Biochemist: The target is the Photosystem II S4 domain protein from Clostridia.

Target sequence: MKKEDFLKLMQGEEEAVILKLYNKLTLAEKTGKAIYTSEFYTPGIWSKLMKFTMNLQVKVSSYGAFDEAERRIVCFNNEDEYMIPVRVLFIVNKSKFHNLQHKDYLGALMALGIKREKIGDLIVQGSNCYCAVYEDIVDYLKTNLNYIGKCPCEVTEIIDYINLPSYNFQEYQIISTSLRADCIVSAICGVSRSKSVDLLKSGKVLIDYIEVKEKDFEITLPTTITIRGKGKYKLLNILGNSSSGRLKIQLKKFV

Starting binder: MNPEEIKKKYEEIAEKFKELKGYGYDEKKKRALELLDELVALEKQAKKDLKKGSKGREEFLKSLLDIAKVRGFVQEIIEEMVLEDIKEEEQ

Modelled complex:
Amino acid sequence: MKKEDFLKLMQGEEEAVILKLYNKLTLAEKTGKAIYTSEFYTPGIWSKLMKFTMNLQVKVSSYGAFDEAERRIVCFNNEDEYMIPVRVLFIVNKSKFHNLQHKDYLGALMALGIKREKIGDLIVQGSNCYCAVYEDIVDYLKTNLNYIGKCPCEVTEIIDYINLPSYNFQEYQIISTSLRADCIVSAICGVSRSKSVDLLKSGKVLIDYIEVKEKDFEITLPTTITIRGKGKYKLLNILGNSSSGRLKIQLKKFV
Amino acid sequence: MNPEEIKKKYEEIAEKFKELKGYGYDEKKKRALELLDELVALEKQAKKDLKKGSKGREEFLKSLLDIAKVRGFVQEIIEEMVLEDIKEEEQ
């Protein structure tokens, strides 16, 4: 793909970030080999690339270690899901008196001069943190991350990913006339169809992390929907129909 | 293969990686691409052996992480060289 066409495809993102991604795409196209980025990307970027994979000469996937990871390494031609150089660190809060939150852990990493693009998702569990990182910062973090704010900490590496934490969900069902965006937003929010159209038009709705303003956008399952002021949802399956022919849809709300 | 055999092959590949800087541009590029293939093949073998319920699960996982690390370094070298080739073609 030409650079100009790729920049247009990825319009709205920082050009320096997109050019690094383009270099990896070009490498994969020229070599035909499995290639991964050395940077984590936001969902808007990797989701868009994965949707356009049929327009590319390479197959696109993404990886962030955790199930439902938002920040992910982009992978080209990695159909066998080889071990991507993403490592998971477990950061233990050694203080018995202070609880730590996501912002505390991220702040400590950034204060060490770690670039945000080397850091994946952070999942805080209790007062401890699981953190996905790119391989090249692991040894530096093990040596130099000794405090989160005032709290002493201990960094260990998770070798076996079977027991990684997951994001929490509330499961439930909605009834919707169709898979149109306005119908689904109306059903999720419990608002009128006209109010759901207002939400779409105002740019408050992301479908698979991409802004959708069109009321008649046809949703395919599974999909992730973010509604500003309401939350993030994953629509999973059609469970069946009501007696009136409406769709019963299984979904999870991220909590 | 058992974890010791995987580790031994990894060490052979790591030595070849260290030797890359001793080659001229075209030969270095060729050998870096060959190393990438060797690393992918070794990873496939290690994952296959791990799934068979092989003893030494932790040792297999550590080897897989080591392989992924060196593959990242090899990929960076290949990327630099391929991007230089593209710049030359555009002139």
């Amino acid at each position: 793909m030409k650079k100009e066409d790729f920049l247009k495809l990825m319009q709205g993102e920082e050009e320096a970030v997109i050019l690094k991604l383009y270099n990896k795409l070009t490498l994969a196209e020229k070599t035909g080999k499995a290639i991964y980025t050395s940077e984590f990307y936001t969902p808007g970027i990797w989701s868009k690339l994965m949707k356009f994979t049929m327009n590319l000469q390479v197959k696109v996937s993404s990886y962030g270690a955790f199930d439902e990871a938002e920040r992910r390494i982009v992978c080209f031609n990695n159909e066998d899901e080889y071990m991507i150089p993403v490592r998971v660190l477990f950061i233990v809060n050694k203080s018995k008196f202070h609880n730590l939150q996501h912002k505390d852990y991220l702040g400590a990493l950034m204060a060490l001069g770690i670039k945000r693009e080397k850091i994946g998702d952070l999942i805080v569990q209790g007062s401890n943190c699981y953190c996905a990182v790119y391989e090249d910062i692991v040894d530096y973090l093990k040596t130099n991350l000794n405090y989160i704010g005032k709290c002493p900490c201990e960094v260990t590496e998770i070798i076996d990913y079977i027991n990684l934490p997951s994001y929490n969900f509330q499961e439930y069902q909605i009834i919707s006339t169709s898979l149109r965006a306005d119908c689904i937003v109306s059903a999720i929010c419990g608002v009128s169809r006209s109010k759901s159209v207002d939400l779409l038009k105002s740019g408050k709705v992301l479908i698979d992390y991409i802004e959708v303003k069109e009321k008649d956008f046809e949703i395919t399952l599974p999909t992730t929907i973010t509604i500003r002021g309401k939350g993030k949802y994953k629509l999973l399956n059609i469970l069946g129909n009501s007696s009136s022919g409406r769709l019963k849809i299984q979904l999870k709300k991220f909590v | 293969m058992n974890p010791e055999e995987i580790k031994k092959k990894y060490e052979e590949i790591a030595e070849k990686f260290k030797e890359l800087k001793g080659y001229g541009y075209d030969e270095k590029k060729k050998r870096a691409l060959e190393l990438l293939d060797e690393l992918v093949a070794l990873e496939k073998q290690a994952k296959k052996d791990l799934k068979k319920g092989s003893k030494g699960r932790e040792e297999f996982l550590k080897s897989l992480l080591d392989i992924a690390k060196v593959r990242g370094f090899v990929q960076e070298i290949i990327e630099e060289m391929v991007l230089e080739d593209i710049k030359e073609e555009e002139q």

Structural biologist: All structures here are predictions, as is every verdict on whether a change strengthens, weakens or maintains binding.

Biochemist: What does D37L do to the binder?

Structural biologist: It underperforms the starting design badly in silico. D37, on binder helix 2, lies against target K33 and forms a salt bridge with it. Leucine has no charge to offer that lysine, which may explain the drop, but the variant cannot be placed reliably, so its contacts are unknown.

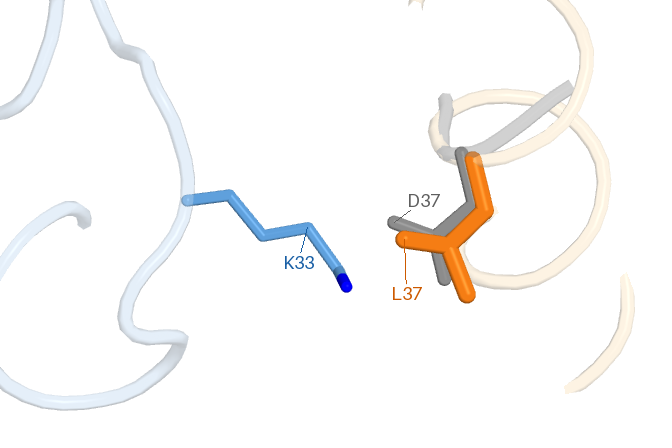
D37L laid onto the earlier pose near target K33, with the old side chain gray, the new one orange and target residues blue. Dashes in these pictures mark polar contacts in a single prediction; some don't hold up in repeat predictions, and the text doesn't count them.

Biochemist: What about L65F together with A68S, on helix 3?

Structural biologist: The pair outperforms the start in silico and becomes the incumbent, the design that later changes build on. F65 keeps leucine's contacts with target M83 and R87 and also reaches I159. S68 stays against target M83, trading contact with P85 for a hydrogen bond to E135, while binder K69 stops resting on that glutamate. Either the larger ring or the new hydroxyl could help; this variant cannot separate them.

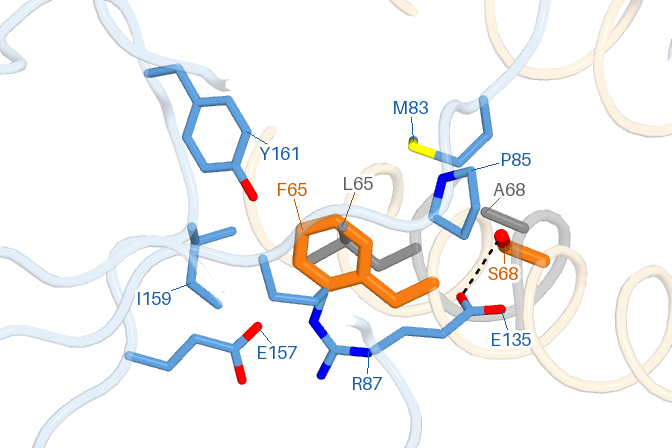
L65F and A68S with target M83, P85, R87, E135 and I159.

Biochemist: How does R71M fare?

Structural biologist: In silico, it underperforms the incumbent. On helix 3, R71 lies against target Y36 and hydrogen-bonds to both that residue and the backbone of target M83. Methionine still touches the tyrosine but makes neither bond, so the arginine's polar tip probably matters. The links from binder S68 to target E135 and binder K69 to target D139 also disappear.

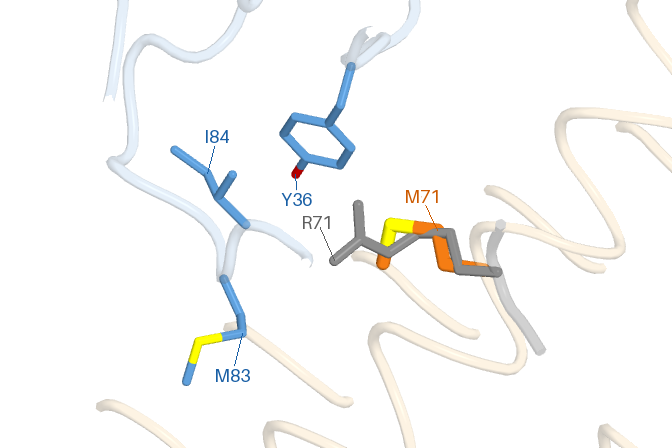
R71M with target Y36, M83 and I84.

Biochemist: And E79I, further along that helix?

Structural biologist: That variant underperforms by a wide margin in silico. Binder E79 rests against target K24 and L27, pairing with the lysine's charge. Isoleucine touches both and adds target N23, but forfeits the salt bridge. Binder E76 pairs with K24 instead, apparently without compensating, and binder R71 loses its hydrogen bond to target Y36.

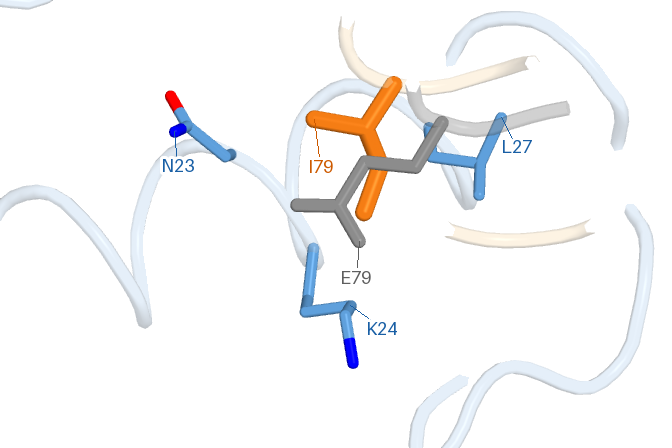
E79I with target N23, K24 and L27.

Biochemist: What happens with E58Q?

Structural biologist: It underperforms in silico. This helix 3 glutamate only grazes target I159, and glutamine merely brushes I159 and D160. Hydrogen bonds from binder K44 to target Y82 and binder R71 to target Y36 vanish, but the local contacts offer no clear explanation.

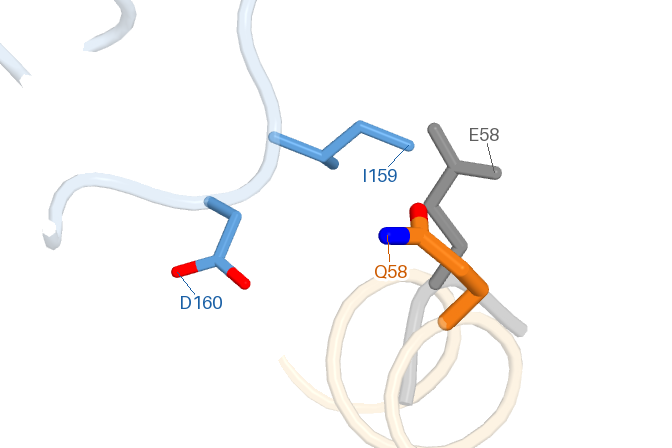
E58Q with target I159 and D160.

Biochemist: Where does V82A land?

Structural biologist: It underperforms the incumbent in silico. The valine, on helix 3, sits against target L27 and K30, whereas alanine scarcely reaches L27. The binder also shifts, and its L36 leaves target K33. Valine's extra bulk plausibly helps seat this end of the helix.

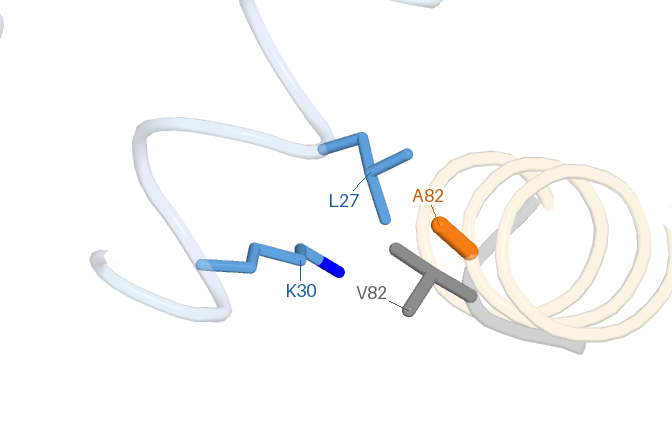
V82A with target L27 and K30.

Biochemist: What is the effect of R57N?

Structural biologist: It roughly ties in silico, so the incumbent stays. R57, on helix 3, forms a salt bridge with target D160, while asparagine makes no lasting target contact. Helix 2 contacts also rearrange, with binder V40 moving from target Y82 to M83. The bridge seems dispensable, or its loss is offset.

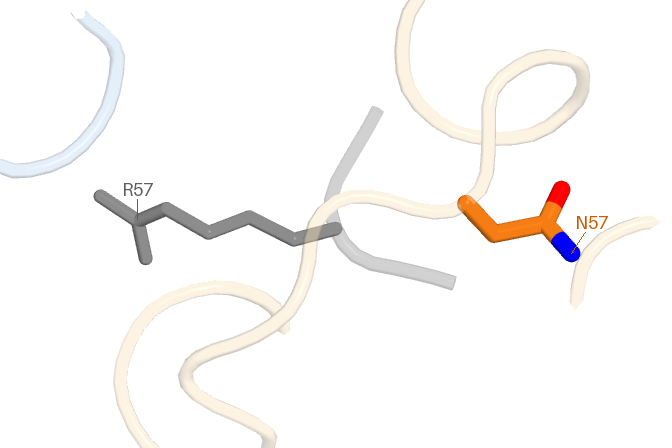
R57N, with the old binder laid onto the new pose and no target residue close enough to draw.

Biochemist: How about K44R combined with E79P?

Structural biologist: Together they underperform in silico. On helix 2, R44 retains lysine's packing and hydrogen bond with target Y82 and adds salt bridges to the target's E79 and E81. Binder P79 keeps target L27 but loses K24, which pairs with binder E76 instead. Proline also tends to disrupt helices, so it is the likelier culprit, though neither change is tested alone.

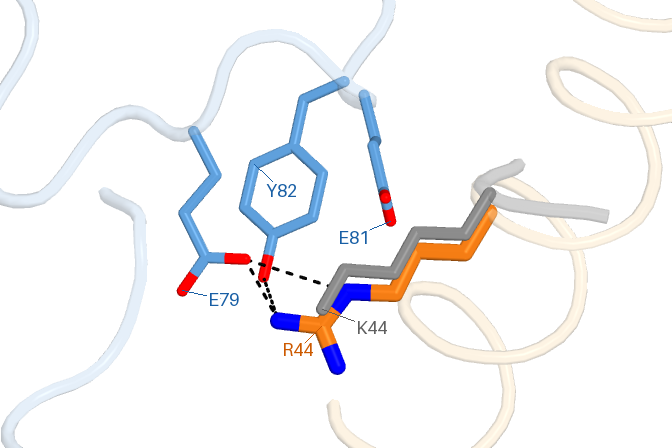
K44R with target E79, E81 and Y82.

Biochemist: And K62N?

Structural biologist: In silico, this change underperforms. Neither residue makes a persistent target contact from this helix 3 position, yet the binder shifts, losing hydrogen bonds from its K44 to target Y82 and its K47 to the backbone of target E81. Asparagine suits helices less well than lysine, so an indirect effect is possible, but the contacts leave the cause open.

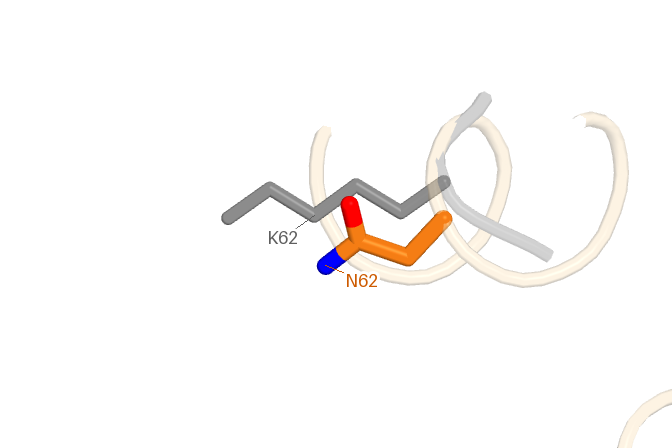
K62N, with the old binder overlaid on the new pose and no target residue within drawing range.

Biochemist: What does F65L do, with S68 still in place?

Structural biologist: The reversion underperforms in silico. Phenylalanine lies against target M83, R87 and I159, while leucine here meets V138 instead. Binder S68 also loses contact with target M83. This suggests that the ring contributes to the earlier pair's gain, without settling what serine adds.

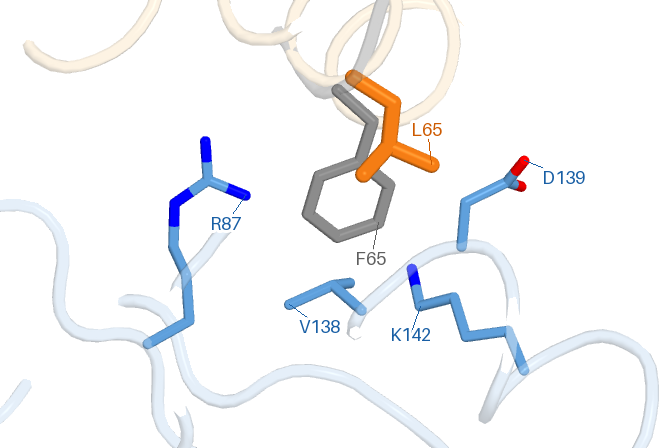
F65L, with the old binder laid onto the new pose, near target R87, V138, D139 and K142.

Biochemist: How does E43Q turn out?

Structural biologist: It outperforms the incumbent in silico and is carried forward. Both side chains rest on target M83 from helix 2. Binder D37 gains packing against target K33, while binder K44, K47 and R71 lose hydrogen bonds, so the contacts don't readily explain the gain. Removing a negative charge near an acidic stretch of the target may ease repulsion.

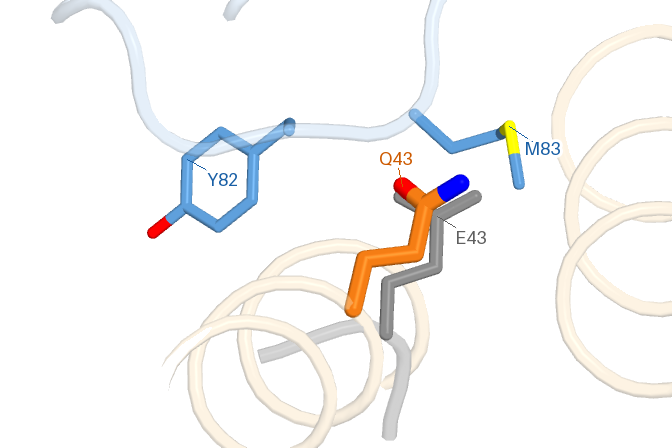
E43Q with target Y82 and M83.

Biochemist: What about F65L now that Q43 is present?

Structural biologist: Here it underperforms severely in silico. Leucine only skims target R87 and E135, giving up the ring's packing across M83, R87 and I159. Binder L33 also loses its contact with target T31. In both backgrounds, the broad aromatic side chain appears to cover this patch better.

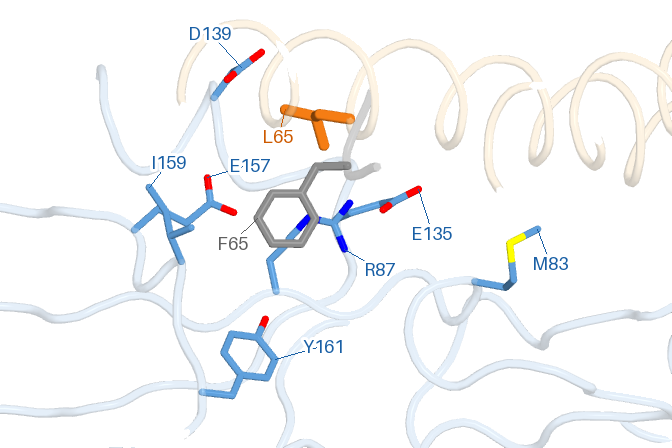
F65L in the Q43 background, with target residues including M83, R87, E135 and I159.

Biochemist: What comes of E79D in the binder?

Structural biologist: It heavily underperforms the incumbent in silico. Aspartate preserves the salt bridge with target K24 but, being a methylene shorter, loses L27. Binder I86 also comes away from target K30. Taken with isoleucine and proline, this suggests that the position needs both negative charge and reach.

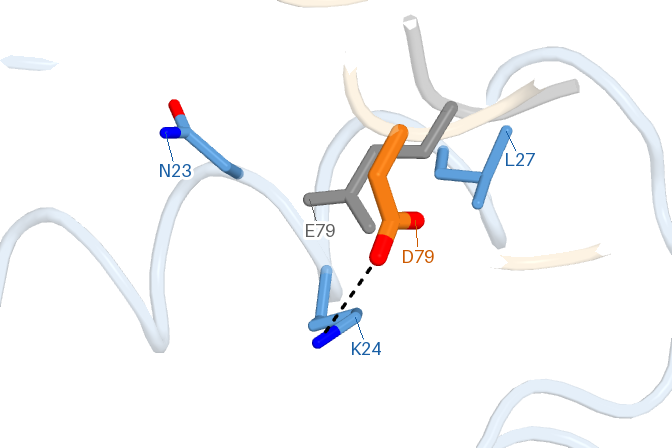
E79D with target N23, K24 and L27.

Biochemist: And L36Y, on helix 2?

Structural biologist: This variant outperforms in silico and takes over as the incumbent. Leucine contacts target K33; tyrosine keeps that contact, extends to I35 and hydrogen-bonds to the backbone of A34. A ring tipped with a hydroxyl seems well suited to a spot offering both nonpolar surface and accessible backbone. Elsewhere, binder L83 gains contact with target T26, while binder L33 leaves target T31.

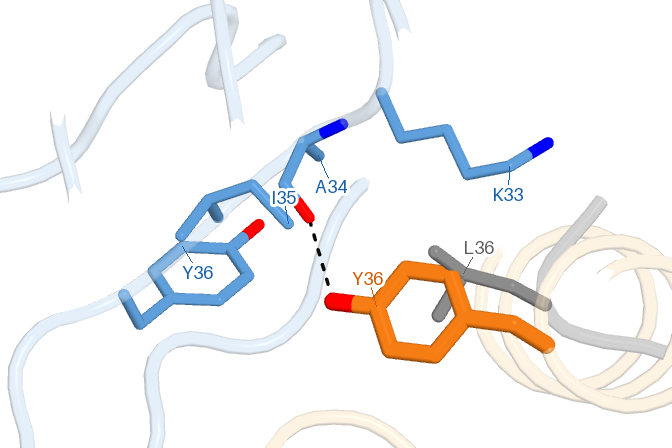
Binder L36Y with target K33, A34, I35 and the target's own Y36.

Biochemist: How does K69H compare?

Structural biologist: It comes out about level in silico and is not kept. On helix 3, lysine's salt bridge to target D139 gives way to histidine lying against target E135. One interaction may roughly replace the other.

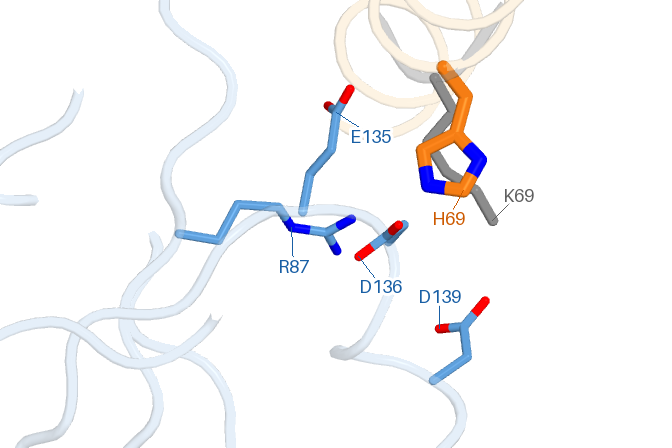
K69H with target R87, E135, D136 and D139.

Biochemist: Which design is best overall?

Structural biologist: The one carrying L36Y, E43Q, L65F and A68S. It far outperforms the start in silico, and its interface is predicted with confidence.

Final binder: MNPEEIKKKYEEIAEKFKELKGYGYDEKKKRALELYDELVALQKQAKKDLKKGSKGREEFLKSLFDISKVRGFVQEIIEEMVLEDIKEEEQ

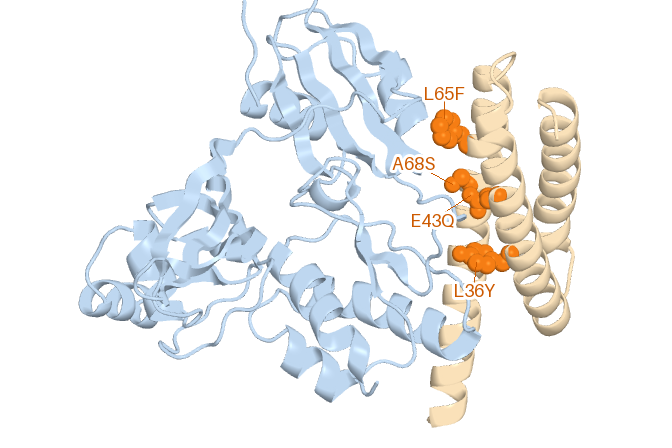
The whole final complex, with the target pale blue, the binder pale orange and side chains that differ from the start as orange spheres.

Biochemist: So what does this target want from a binder?

Structural biologist: The predictions favor aromatic side chains on both contacting helices: tyrosine at binder position 36, against target K33, A34 and I35, and phenylalanine at 65, across target M83, R87, E157 and I159. They also favor specific polar partners: aspartate at 37 for target K33, arginine at 71 for target Y36, and glutamate at 79 to span target K24 and L27. Valine at 82 supplies nonpolar bulk against target L27 and K30, and neutral glutamine is preferred to glutamate at 43, beside target M83. Serine at 68 hydrogen-bonds to target E135, though its separate value is unknown.

Binder positions 57 and 69 tolerate the replacements tried. The predictions argue against putting nonpolar side chains in place of the charged ones at 37, 71 or 79, and against shrinking 65, 79 or 82. They also urge care at 58 and 62, where changes underperform in silico despite little or no contact with the target.